A cysteine on a β-strand lay at the heart of this site, flanked by an arginine and a glutamate, with an arginine-rich strand nearby. The target was GldH, a gliding motility lipoprotein from Alistipes, and the binder was a 64-residue miniprotein. All structures and outcomes here were computed, with no affinity measurements behind them.

Target: MLLFVLALASCRPASQIVMRDVPALTWDSPAGIAFDPADSLGTSDLHVVVRYNGSFREDTLTLRIATCSPDSLRCEETLLLRIPPARTAAPLRSEYRIPYRRRVRFGRSAGYRMTFTPTRPVRGIESVGLQIEKSR

Starting binder: MVKKLSKEEFKEANKLAKKYGKKHGKDLVIIDGSRSEDGALFFVEDKKDGTIYLISEDELKESQ

Predicted starting complex, target first:
Amino acid sequence: MLLFVLALASCRPASQIVMRDVPALTWDSPAGIAFDPADSLGTSDLHVVVRYNGSFREDTLTLRIATCSPDSLRCEETLLLRIPPARTAAPLRSEYRIPYRRRVRFGRSAGYRMTFTPTRPVRGIESVGLQIEKSR
Amino acid sequence: MVKKLSKEEFKEANKLAKKYGKKHGKDLVIIDGSRSEDGALFFVEDKKDGTIYLISEDELKESQ
């Protein structure tokens, strides 16, 4: 009992990944996630996470990335993401984690959202999301 | 809709961040920001330690 409780506590939100599936044949609309910041006493490091397959034949993915506060305010930027070539060996899916922002202290403990919108229709992206990790 | 800030708006936002920072013992600079119909939201860096805050325009103005 006690060892399982300690293991569960160690899995608490020092790191979390929130993903949204997108239409892999053609992705052209906003993909949204919701997250609650894990540690109001410290800062978080954010990575954008992209999962993709061999149908993605480009070396870049340009996304509009918007952070939405619990008060429905938005801050949006456009980022060009350099994506490594997909692994072609079936059934493997490729994943890439791109540094986005470091040392972010969120002002609220819950109710944040982020949206990812490609600037053009794209094929071969299976999901997109955010890794939130406690800063050291 | 979300709009990028003009050069003039960005300059004014940095003036607000400077005043807000002085009141809170921080050396703040705006690194990104957007405006929607509900107001403006900024990513703001404290140059003393590199911490990045997500602060609304209304919050910055409370120290005026």

The binder presented three strands, the first two lying against the target's L73–E77 stretch and the third pairing with its R103–R105 backbone. Each mutant was built on the reference, the best design so far. Changes always refer to the binder.

## Mutant 1

I31Y, S34W, L41W and I52Q spanned all three strands. I31 had grazed the target's R101, S34 had touched C75 and hydrogen-bonded to the E76 backbone, L41 had covered L73, R74 and C75, and I52 had rested on V104. The modelled interface deteriorated sharply, leaving no reliable placement. The tryptophans may have been too bulky, though no change was isolated.

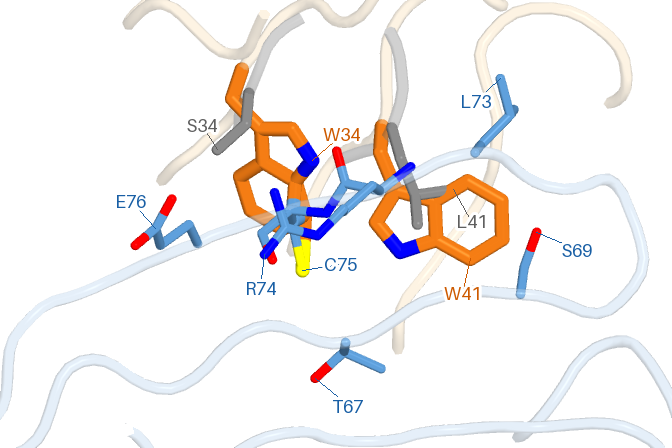
L41W and S34W near target L73–E76, with old side chains gray, new ones orange and target residues blue. The close-ups each come from a single predicted structure, whose polar contacts are dashed; the text goes by what most predictions agree on, which may be fewer bonds.

## Mutant 2

V2K altered a loop valine lying against the target's R74, and F43L a second-strand ring contacting T67, C75 and R101. The modelled interface deteriorated severely and the pose became uncertain. Charge repulsion from R74, loss of the ring, or both could have been responsible.

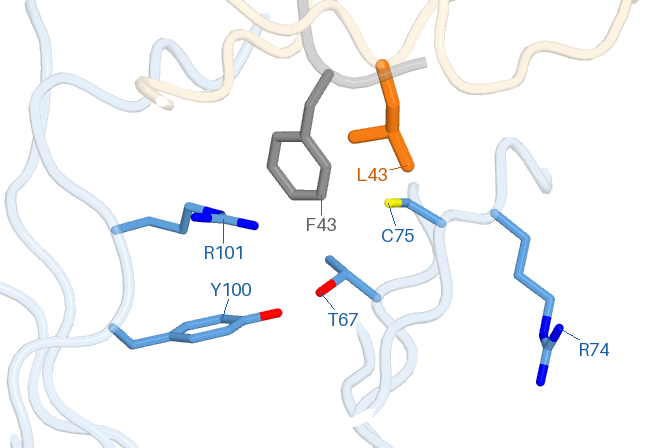
F43L beside target T67, C75 and R101.

## Mutant 3

L41R replaced the leucine over the target's L73–C75. With it came I52V, Y53L and S56Q, at third-strand residues that had met V104, R105 and, faintly, L73. A steep deterioration followed, with no dependable modelled complex. Burying a charge on a largely nonpolar patch was one plausible cause.

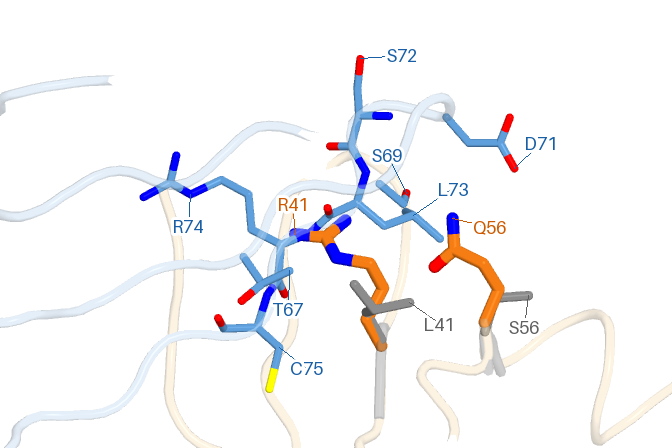
L41R and S56Q, overlaid on the reference pose, near target S69 and L73–C75.

## Mutant 4

V2T gave a hydroxyl to the residue beside the target's R74, and I52V shortened the one on V104. The modelled interface improved, and this became the reference. T2 hydrogen-bonded to R74, while V52 kept both the V104 contact and the backbone pairing with R103 and R105. The new bond was the likelier source of the gain, though neither change was tested alone.

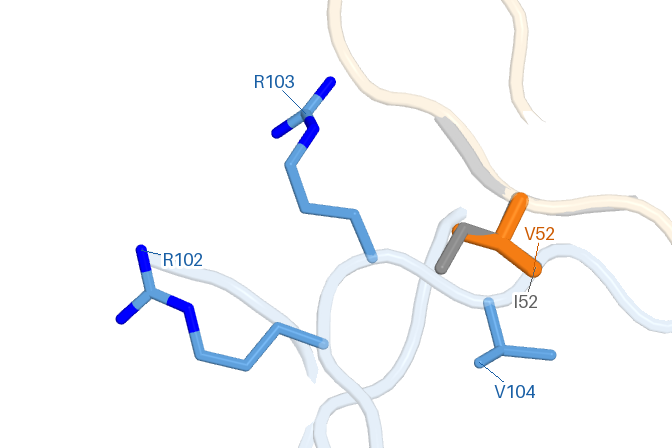
I52V beside target R102, R103 and V104.

## Mutant 5

S34L removed the hydroxyl near the target's E76 backbone, and F43V the ring over C75 and R101. The modelled interface deteriorated so far that no pose could be trusted. Leucine cannot make a side-chain hydrogen bond, and valine probably left a gap.

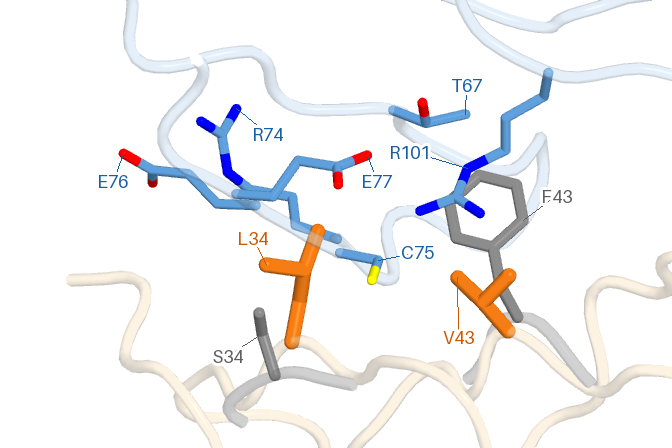
S34L and F43V, overlaid on the reference pose, near target T67, C75, E76 and R101.

## Mutant 6

G39E enlarged a second-strand glycine that had brushed the target's L73. D49Y replaced a loop aspartate whose backbone bonded to R103. Deterioration was drastic, and the modelled binder found no settled position. Crowding at 39, or losing an acid near the target's arginines, might explain it.

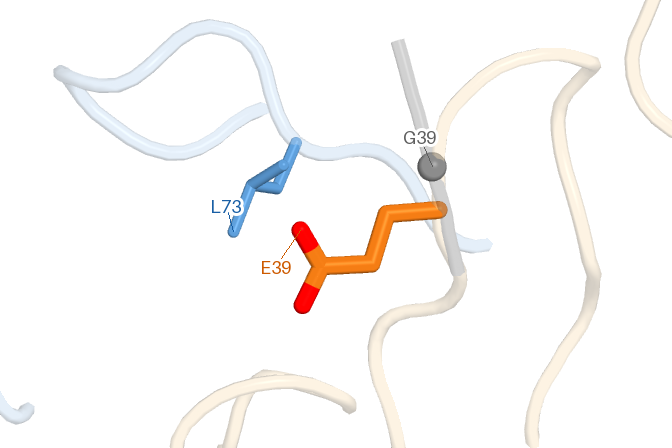
G39E beside target L73.

## Mutant 7

K3R changed a loop residue with no lasting target contact. D32Q neutralized a first-strand aspartate that had touched C75 and formed a salt bridge with R101, but also sat near the target's acidic E77. The modelled interface improved, and both changes were kept.

Q32 lay against C75 and E77 and hydrogen-bonded to E77. The binder's S34 left C75 and gained a bond to the R74 backbone. Since R3 remained unengaged, relieving the repulsion probably outweighed losing the salt bridge.

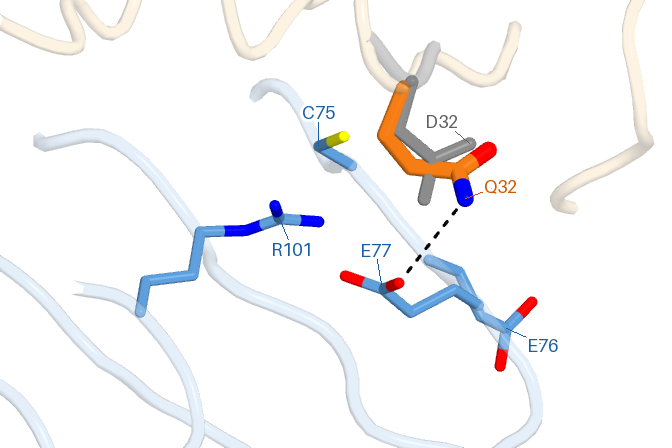
D32Q among target C75, E77 and R101.

## Mutant 8

K4P and D38K both fell in loops. K4 had no regular partner, and D38 had only skimmed the target's S72 and L73. The modelled interface was essentially unchanged, so the reference stayed. K38 settled against S72, a peripheral contact apparently worth little here.

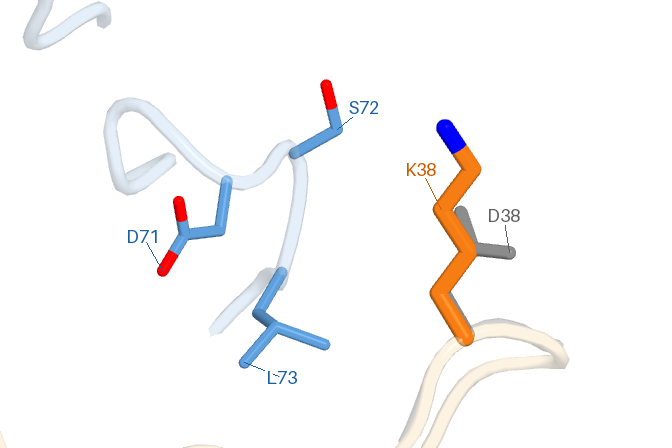
D38K near target D71, S72 and L73.

## Mutant 9

S34R replaced the serine bonded to the target's R74 and E76 backbone. L41F and F43Y enlarged the pair over C75, and S56A trimmed a marginal neighbour of L73. The modelled interface deteriorated heavily, with no credible docking. Larger side chains may have pushed the strands apart.

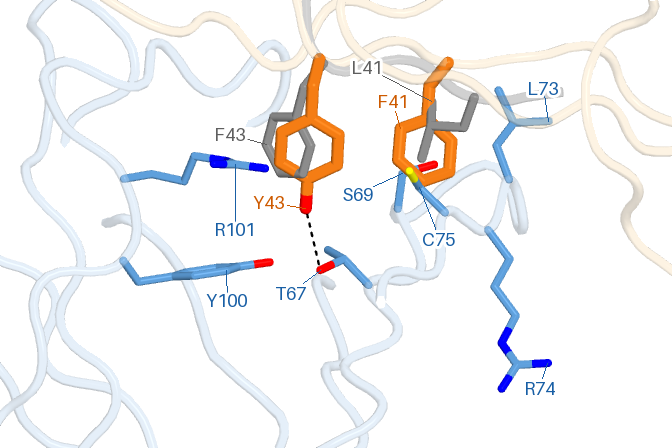
L41F and F43Y near target T67, L73, C75 and R101.

## Mutant 10

I31V shortened a residue just within reach of the target's R101, and L41M unbranched the leucine on L73–C75. The modelled interface deteriorated, though the pose survived. V31 still grazed R101, and M41 kept leucine's partners while reaching S69. The contacts did not explain the loss; methionine's greater flexibility may have contributed.

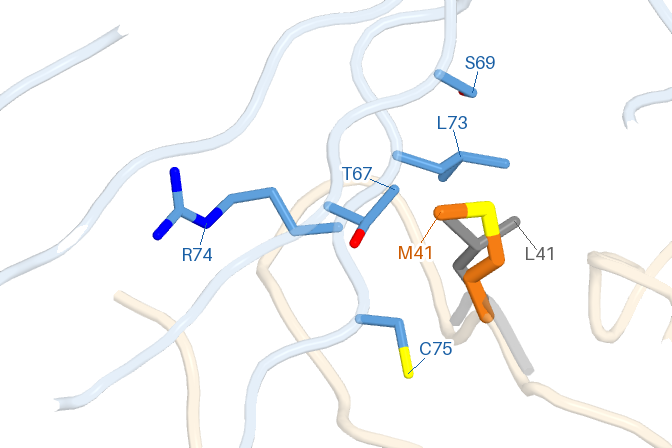
L41M beside target S69 and L73–C75.

## Mutant 11

A40D and G50F altered residues that had lightly met the target's L73 and R103, while L41K and F43Y altered the pair covering C75. Here the modelled interface deteriorated greatly and lost any clear arrangement. Charges beside L73 seemed a poor match, but blame could not be apportioned.

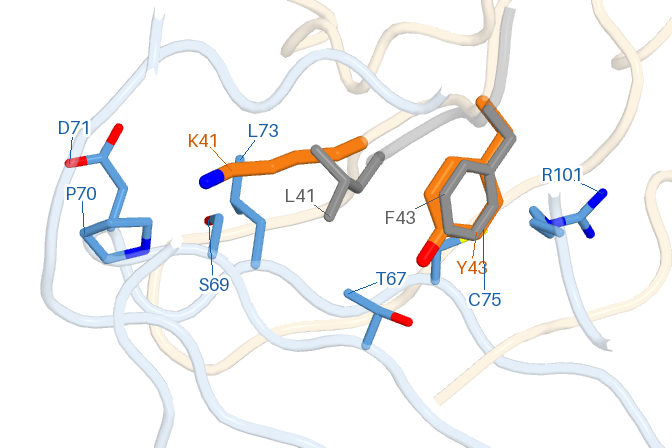
F43Y and L41K, overlaid on the reference pose, near target T67, L73, C75 and R101.

## Mutant 12

S34R and F43R put arginines in place of the backbone-bonding serine and the ring beside the target's R101. G50N lay at the fringe of R103, and V52T changed the valine on V104. The result was a large deterioration, without a convincing modelled pose. Extra positive charge probably suited this basic surface badly.

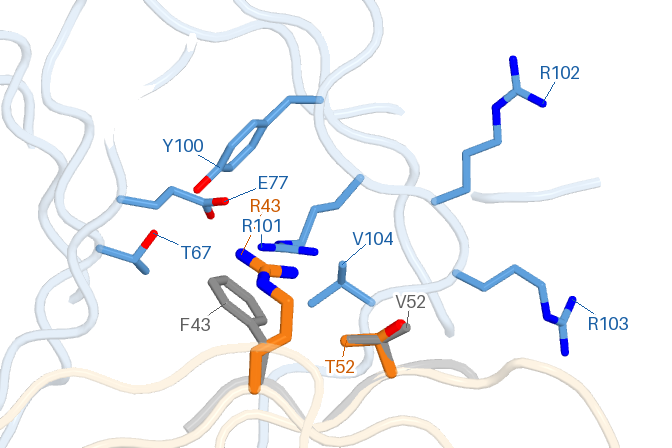
F43R and V52T, overlaid on the reference pose, near target T67, R101 and V104.

## Mutant 13

F10W in the helix and V44A in the second strand changed residues without persistent target contacts. S36N and D38K changed ones that had faintly touched the target's R74 and S72–L73, respectively. The modelled interface improved, and all four entered the reference.

N36 hydrogen-bonded to the S72 backbone and K38 leaned on S72. The binder's L54 gained a backbone bond with R105, while F43 lost touch with T67. D38K had done little in mutant 8, which pointed to N36, though indirect effects of W10 or A44 remained possible.

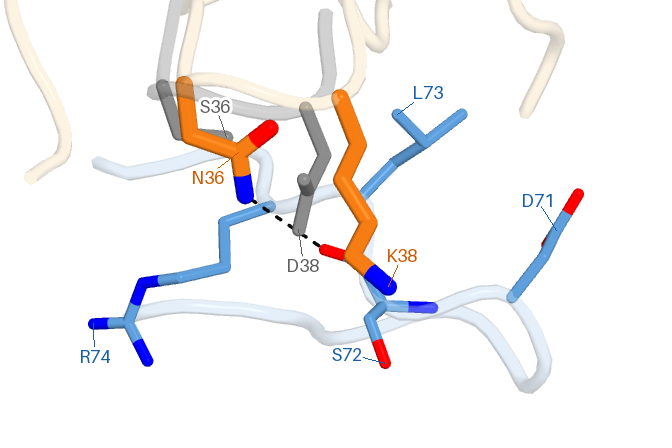
D38K and S36N near target D71–R74.

## Mutant 14

T2L removed the hydroxyl bonded to the target's R74, and L54Q the leucine lying on F106 and Y112. R35L changed an unengaged residue, and A40H one at the edge of L73. The modelled interface deteriorated profoundly and placement became unreliable. Losing the hydrogen bond and putting an amide against aromatic rings were both plausible causes.

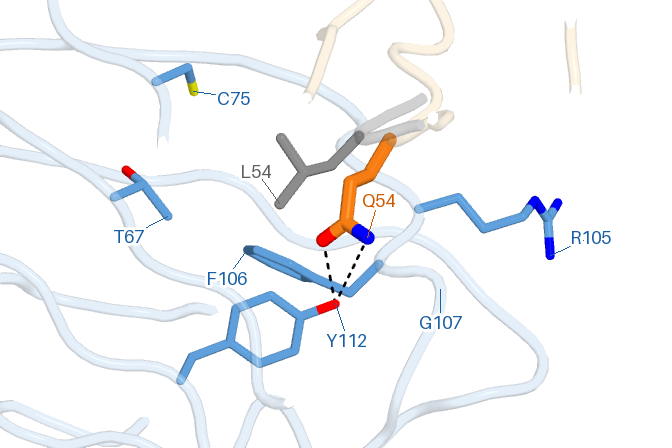
L54Q beside target R105, F106 and Y112.

## Mutant 15

F43R replaced the ring on the target's C75 and R101, and L54M the leucine on F106 and Y112. The modelled interface deteriorated but retained a pose. R43 bonded to T67, yet left C75 and sat near the like-charged R101. M54 kept F106 and the R105 backbone bond but traded Y112 for T67, and the binder's Q32 gained a bond to R101. The new bonds apparently could not offset the repulsion and altered packing.

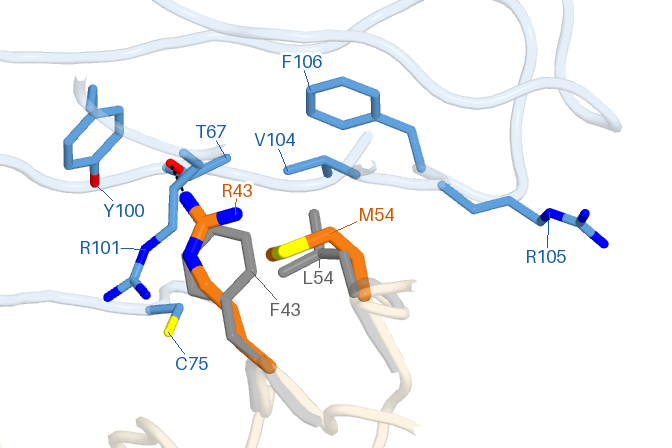
F43R and L54M near target T67, C75, R101 and F106.

## Mutant 16

L41W enlarged the leucine on the target's L73–C75, and T51W replaced a third-strand threonine hydrogen-bonded to R103. Once more the modelled interface deteriorated badly, with no trustworthy pose. Overfilling at 41, the missing hydroxyl at 51, or both may have been the cause.

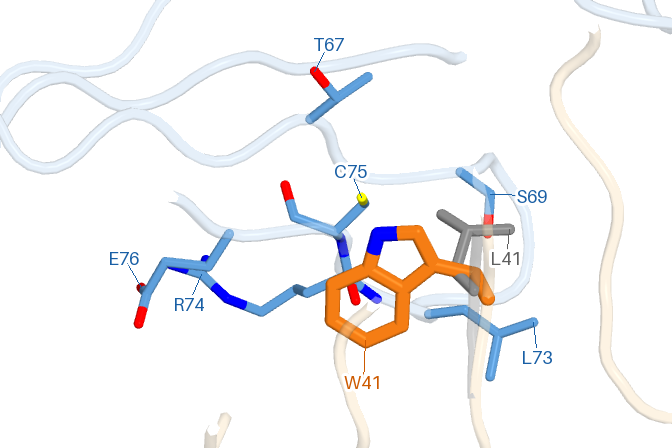
L41W, overlaid on the reference pose, near target S69 and L73–C75.

## What the target wanted

The best design was mutant 13, carrying V2T, K3R, F10W, D32Q, S36N, D38K, V44A and I52V. Its predicted interface was confident and far better than the starting one.

Final binder: MTRKLSKEEWKEANKLAKKYGKKHGKDLVIIQGSRNEKGALFFAEDKKDGTVYLISEDELKESQ

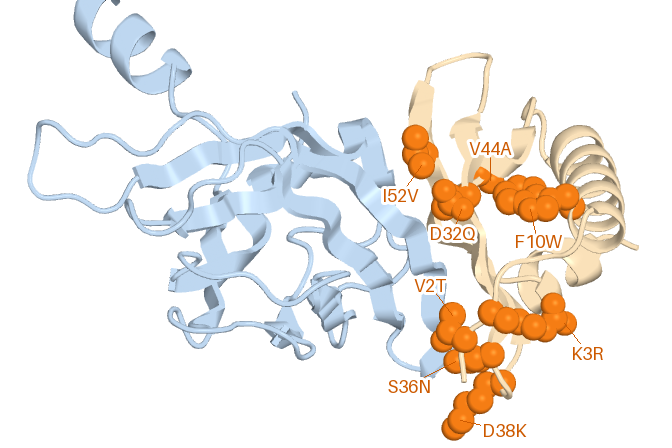
The final complex, with the target pale blue, the binder pale orange and side chains differing from the start as orange spheres.

The predictions favored a closely fitted nonpolar centre: binder L41 over the target's L73–C75, F43 against C75 and R101, V52 on V104, and L54 against F106 and Y112. Every mutant that altered 41, 43 or 54 fared worse, although always with other changes present.

Around that centre they favored neutral hydrogen-bonding side chains on the binder: threonine at 2 for R74, glutamine at 32 for E77, serine at 34 and asparagine at 36 for the S72–E76 backbone, and threonine at 51 for R103. The third strand's backbone pairing with R103 and R105 persisted throughout the improving designs. The predictions argued against bulk at 34 and 41, charge at 41, an acid beside the target's E77, and added positive charge beside its R101.